The starting design was an 81-residue helical minibinder, modelled against a DUF1236 domain-containing protein from Aurantimonadaceae.

Target sequence: MIRRFGLVAALTFGLAGAATAQSSIYDYALQHPTEDAALTTPPSLGASVPQNVQLHQADDGNGVYGYFFYDGRPVIVDLGTRSIVRIG

Starting design: SRRRRRRIRRLILRLLNILRAEARGSPEAEEMVEEYYRALEQDPDAYERILRILKNLVPFMPNEEAKRRAERLIKEIEALQ

Predicted starting complex, target first:
């Protein structure tokens, strides 16, 4: 309860909440690596992720961010827009 | 046109300046914003993609005056597109 309320409050507190959530999923991804996605172009910030790329979530995540791997590194995705927000 | 594109890029950089000020005090947010600056400097085709990210962040800004300034910039940019 407090963690979920805190995440919502962190999003209402702006960029700090978003950045913390992205770092959290990035660290999770490093501990739960997956096969590299089959992308025809390298990932770039703000680019859309094709629907054939499987996105992964943390077990204790809130469904805001997910990840895939490319070239052995995590790529963080906003699940609501399927837009890349951080590249490892 | 090149003149319109330069104006849009300048407005996106102003929007980033507002977000940088909002990120002050949070090292994670400061680094996140700096990555957006780097992307714009390294890739002139990134401006529209980065704008998409920024538009999603603005609604959650806690400083109402900064949020209104950011919203006005977004409207100005969209009018030029």
């Amino acid at each position: 309860m407090i963690r979920r309320f805190g995440l919502v409050a962190a999003l209402t507190f702006g960029l700090a909440g978003a950045a913390t959530a992205q770092s959290s999923i990035y660290d999770y991804a490093l501990q739960h690596p997956t096969e590299d996605a089959a992308l025809t172009t390298p990932p770039s910030l703000g680019a859309s992720v094709p629907q054939n790329v499987q996105l992964h979530q943390a077990d204790d995540g809130n469904g805001v961010y997910g990840y895939f791997f490319y070239d052995g590194r995590p790529v963080i995705v906003d699940l609501g827009t399927r837009s890349i927000v951080r590249i490892g | 046109s090149r003149r319109r594109r330069r104006r849009i890029r300048r407005l996106i950089l102003r929007l980033l300046n507002i977000l940088r000020a909002e990120a002050r005090g949070s090292p994670e947010a400061e680094e996140m914003v700096e990555e957006y600056y780097r992307a714009l400097e390294q890739d002139p085709d990134a401006y529209e993609r980065i704008l998409r990210i920024l538009k999603n962040l603005v609604p959650f800004m806690p400083n109402e005056e900064a949020k209104r300034r950011a919203e006005r910039l977004i409207k100005e940019i969209e009018a030029l597109q």

The binder sat across two patches of the target. At the first, binder Leu19, Glu22, Ala29, Met32 and Leu57, drawn from three helices, surrounded the target's helical Leu15, with binder Phe60 beside target Gly14. At the second, binder Arg49, Arg52 and Ile53 met the target loop running from Ser44 to Ala47.

All structures and effects described here came from a structure prediction model and may not reflect real binding. Each variant was made from, and compared with, the working design, meaning the best one so far.

## Variant 1

Swapping in Glu22→Pro + Ala39→Glu was predicted to leave the binder much weaker. Glu22 had rested against target Leu15 and Ala39 had grazed target Leu45, but the variant could not be placed reliably. Proline may have disrupted helix 1, though the new charge near Leu45 could also have contributed.

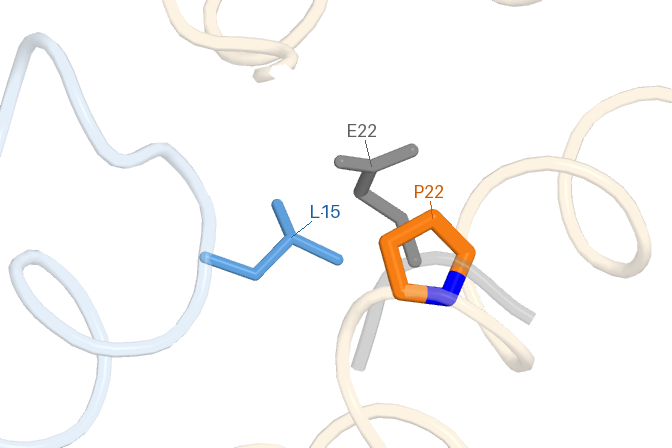
Glu22→Pro overlaid on the earlier pose, with the old side chain in gray, the new one in orange and target Leu15 in blue. Only one of the repeated predictions is pictured each time, with dashes for its possible hydrogen bonds; the text follows the consensus of the predictions, so the two can differ.

## Variant 2

Ser26→Asn was annotated as affinity-preserving in the prediction. Both small polar residues touched target Ala16 from a binder loop, so little changed. The working design kept serine.

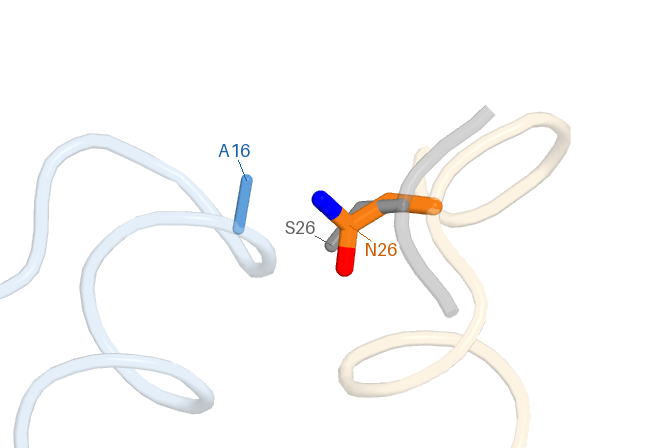
Ser26→Asn beside target Ala16.

## Variant 3

Binding was modelled for Ala29→Leu + Ile53→Tyr + Phe60→Met, which hurt it greatly. The original residues had met target Leu15, the Leu45–Gly46 loop segment and the Gly14 backbone, respectively. No dependable complex emerged. Larger side chains at 29 and 53 may have crowded both patches, but no substitution could be singled out.

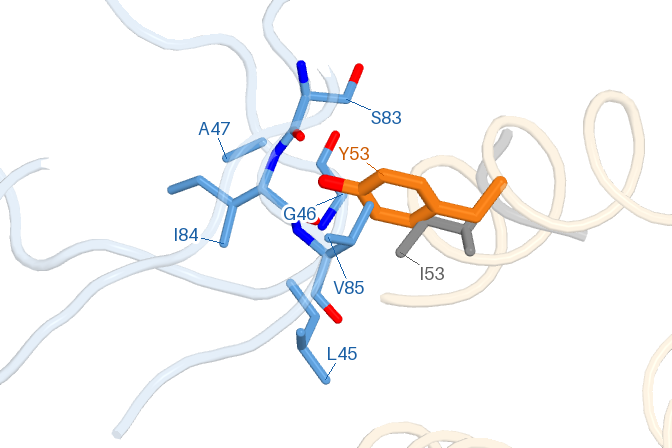
Ile53→Tyr overlaid on the earlier pose, near target Leu45, Gly46 and Val85.

## Variant 4

The Glu22→Leu + Phe60→His variant was expected to bind far less strongly. Contacts with target Leu15 and Gly14 gave way to an uncertain placement. Leucine looked a reasonable partner for Leu15, and histidine kept a ring at position 60 while adding polarity, so the cause remained unclear.

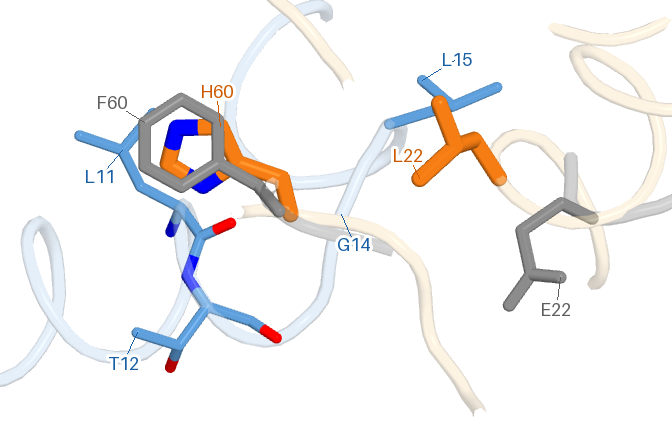
Glu22→Leu + Phe60→His overlaid on the earlier pose, near target Gly14 and Leu15.

## Variant 5

Ala23→Leu left the binder much weaker in the model. Ala23, on helix 1, had only brushed target Leu15, yet enlarging it was enough to lose a credible binding arrangement. A light contact does not guarantee spare room, and this position probably needed to stay small.

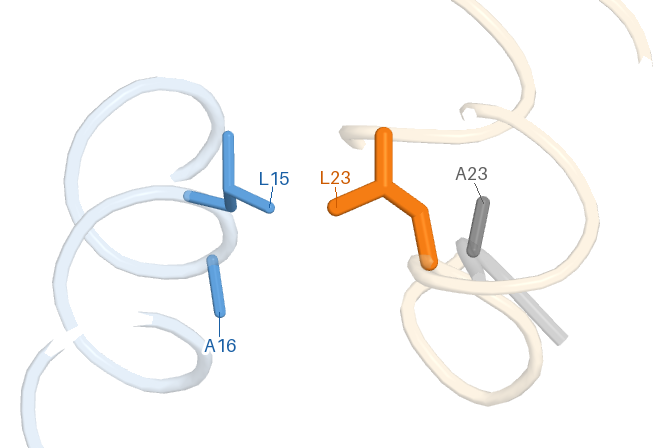
Ala23→Leu near target Leu15 and Ala16.

## Variant 6

The prediction marked Leu57→Ala as strongly affinity-lowering. Leu57 had pressed against target Leu15 from helix 3, and without it the model found no convincing fit. Alanine probably removed part of the hydrophobic pocket holding that target side chain.

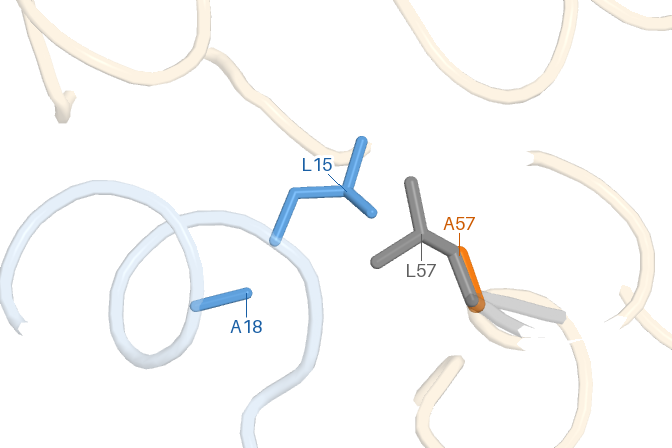
Leu57→Ala overlaid on the earlier pose, near target Leu15 and Ala18.

## Variant 7

Binding was evaluated for Ala29→Arg + Pro62→Thr, which hurt it badly in the prediction. Ala29 had lain against target Leu15, while Pro62, in a loop, had skimmed target Gly14. The variant's position was unresolved. A long, charged arginine beside Leu15 was a plausible cause, although it was not tested alone.

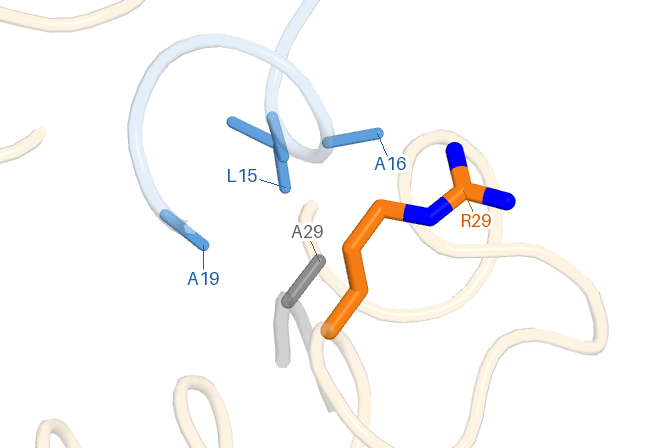
Ala29→Arg overlaid on the earlier pose, near target Leu15, Ala16 and Ala19.

## Variant 8

The Glu35→Phe variant was predicted to bind less strongly. On helix 2, phenylalanine turned a glancing contact with target Leu45 into real packing, and binder Tyr36 gained a hydrogen bond to the target's Val85 backbone. However, binder Leu57 lost its hold on target Leu15, suggesting that a gain at one patch came at the other's expense.

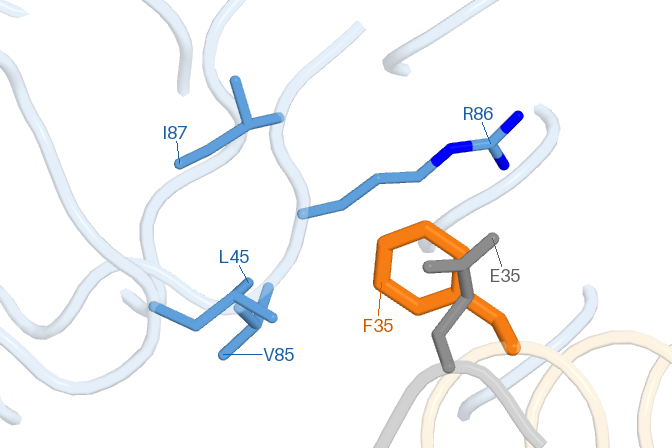
Glu35→Phe near target Leu45, Val85 and Ile87.

## Variant 9

Swapping in Glu28→Met + Arg52→Gln gave a weaker predicted binder. Position 28 shifted from target Ala19 to Thr20 and Ser23. Meanwhile, Arg52's hydrogen bond to the target's Gly46 backbone disappeared, perhaps because glutamine was too short to reach. Either change could have been responsible.

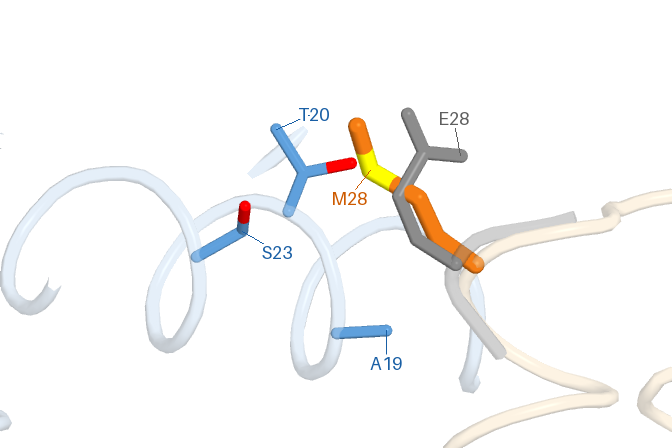
Glu28→Met near target Ala19, Thr20 and Ser23.

## Variant 10

Ile53→Val was annotated as affinity-lowering by the model. Isoleucine had fitted against target Leu45 and Gly46, whereas valine, one carbon smaller, only grazed these and Ile84. A new hydrogen bond from binder Asn56 to target Thr81 apparently did not make up for the looser packing.

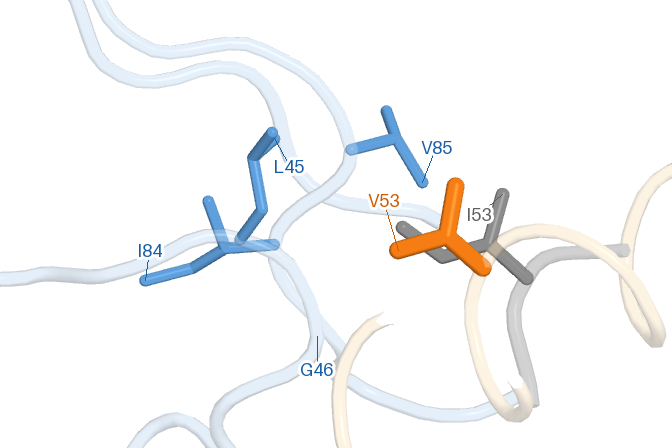
Ile53→Val near target Leu45, Gly46, Ile84 and Val85.

## Variant 11

Binding was computed for Ala29→Arg + Arg49→Phe, which hurt it severely. Arg49 had hydrogen-bonded to target Ser44 and the Leu45 backbone, which a phenylalanine side chain cannot do. The variant had no trustworthy placement, but it also repeated the arginine beside target Leu15, so Phe49 could not be blamed alone.

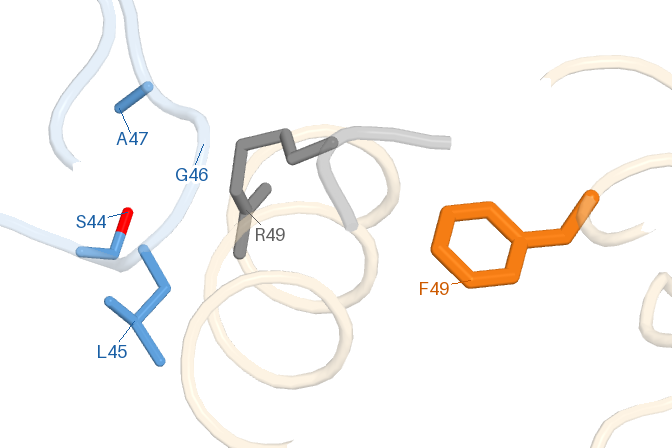
Arg49→Phe overlaid on the earlier pose, beside target Ser44 to Ala47.

## Variant 12

The Phe60→Leu variant probably bound more strongly, according to the model. Phe60, on helix 3, had made a backbone-to-backbone hydrogen bond with target Gly14; Leu60 nestled against that residue instead. Glycine leaves its backbone exposed, and a compact, branched side chain may have fitted there better than a ring. This became the working design.

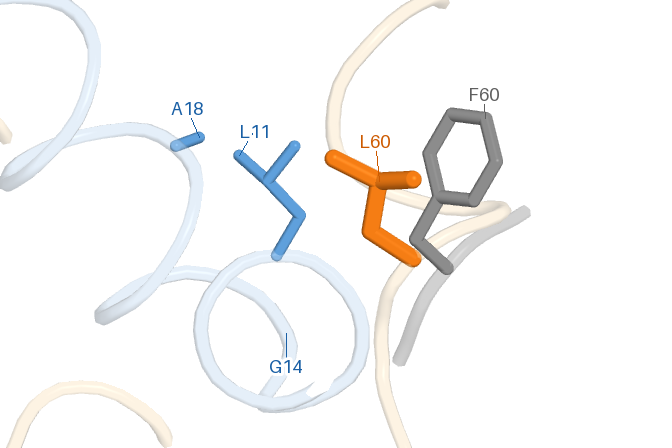
Phe60→Leu near target Leu11, Gly14 and Ala18.

## Variant 13

Swapping in Glu35→Arg was predicted to leave the binder far weaker. In place of a faint contact with target Leu45, arginine formed a salt bridge with target Asp78 and lay against Val85, but the binder sat differently on the target. An attractive charge pair apparently could not compensate for leaving the earlier arrangement.

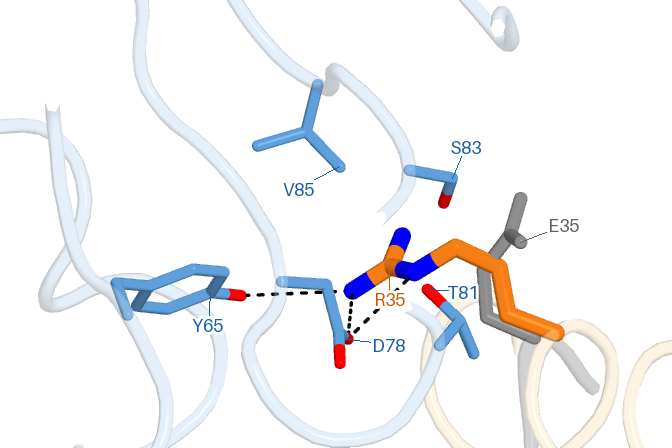
Glu35→Arg near target Asp78 and Val85, with the earlier binder overlaid on the new pose.

## Variant 14

Glu28→Asp + Leu57→Asn was annotated as sharply lowering computed affinity. Asp28 kept the contact with target Ala19 and added hydrogen bonds to Thr20 and Ser23. Asn57 still touched target Leu15, but put a polar amide against a hydrocarbon. Given the result with Leu57→Ala, position 57 was the likelier cause.

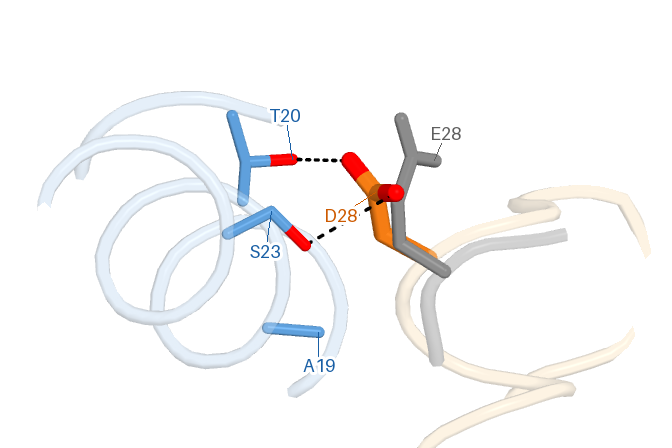
Glu28→Asp near target Ala19, Thr20 and Ser23.

## Variant 15

Binding was modelled for Glu28→Tyr + Arg49→His + Leu57→Phe, which hurt it heavily. Rings replaced the residues facing target Ala19, the Ser44–Ala47 loop and Leu15, respectively, and no reliable complex formed. Histidine may have lacked arginine's reach, or phenylalanine may have overfilled the pocket; the effects could not be separated.

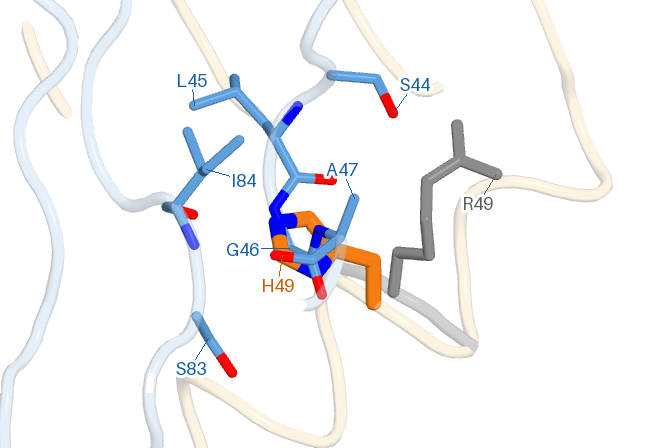
Arg49→His overlaid on the earlier pose, beside target Ser44 to Ala47.

## Variant 16

The Asn56→Leu + Gln81→Ala variant was expected to bind more strongly. Asn56, on helix 3, had lightly touched target Asp78 and Thr81, while leucine settled against Asp78. Even a charged residue offers carbon atoms to lean on, and leucine also favors helices. Binder position 81 made no lasting target contact either way, so Leu56 was the likelier contributor. Both entered the working design.

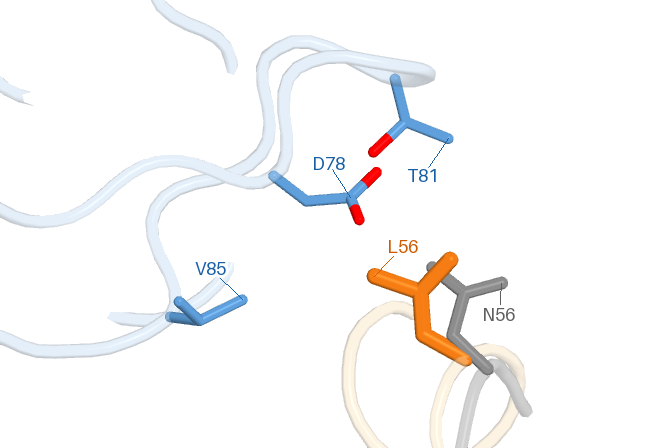
Asn56→Leu near target Asp78, Thr81 and Val85.

## Variant 17

Swapping in Glu28→Gln + Arg49→Asp left a much weaker binder in the prediction. Glu28 had touched target Ala19, and Arg49 had lain along the target loop, hydrogen-bonding to the Leu45 backbone. The model could not place this variant with confidence. Shortening position 49 and reversing its charge was the more drastic change, though it was not isolated.

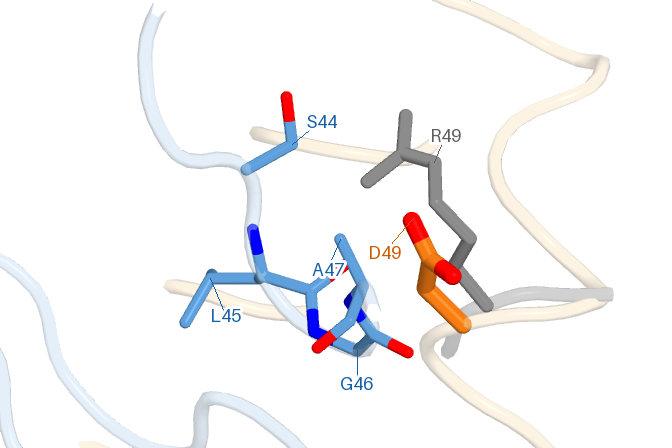
Arg49→Asp overlaid on the earlier pose, beside target Ser44 to Ala47.

## Variant 18

Leu13→Arg + Tyr47→Ser + Pro62→Gln was annotated as affinity-enhancing in the model. Binder positions 13 and 47 stayed clear of the interface. Gln62 made fuller contact with target Gly14 than proline had, and binder Tyr36 gained a hydrogen bond to the target's Val85 backbone. Glutamine may have let its loop settle closer, though indirect effects of the other substitutions were possible. All three were kept.

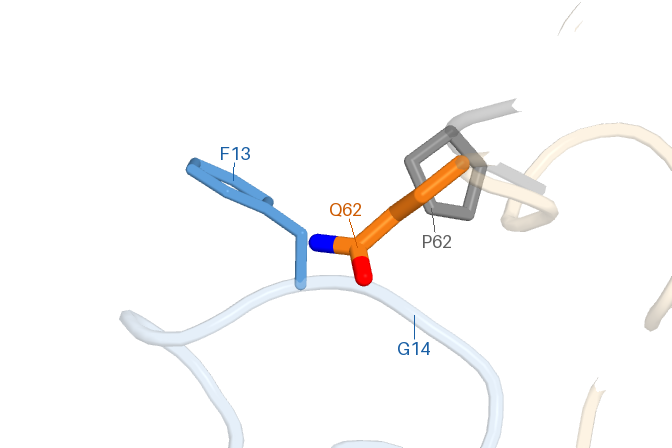
Pro62→Gln near target Phe13 and Gly14.

## The final design

Variant 18 was the best overall and was predicted to bind far better than the start, with a confidently modelled interface. It carried Leu13→Arg + Tyr47→Ser + Asn56→Leu + Phe60→Leu + Pro62→Gln + Gln81→Ala.

Final sequence: SRRRRRRIRRLIRRLLNILRAEARGSPEAEEMVEEYYRALEQDPDASERILRILKLLVPLMQNEEAKRRAERLIKEIEALA

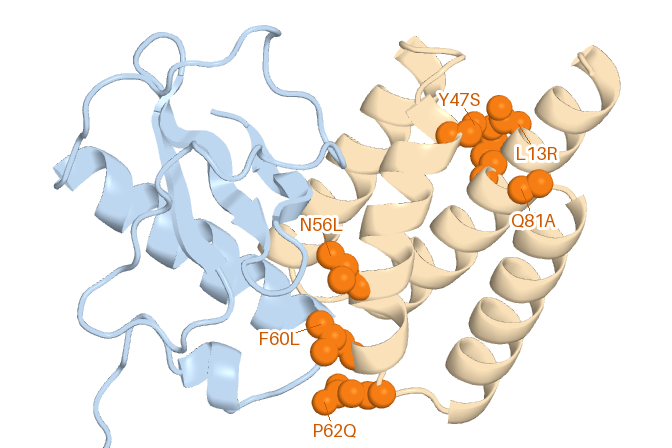
The final complex, with the target in pale blue, the binder in pale orange and side chains that differ from the start as orange spheres.

## What the target asked of a binder

The predictions favored a snug, largely hydrophobic pocket for target Leu15, formed by binder Leu19, Glu22, Ala29 and Leu57. The clearest requirements were leucine's bulk at 57 and a small residue at nearby 23. Next to the pocket, target Gly14 was best served by leucine at binder position 60, with Gln62 alongside.

At the target's Leu45–Gly46 loop, the predictions favored isoleucine over valine at binder position 53, with Arg49 and Arg52 supplying long hydrogen-bond donors to the backbone. Those arginines were only ever replaced in combinations, so their importance was inferred. Binder Leu56 against target Asp78, and Tyr36 bonded to the Val85 backbone, extended this patch.

The changes to avoid were enlarging position 23, shrinking 53 or 57, and putting phenylalanine or arginine at 35. Less certainly, the predictions also disfavored bulk at 29, polarity at 57 and replacing Glu22 or Glu28. New hydrogen bonds and salt bridges were not enough when the existing fit suffered.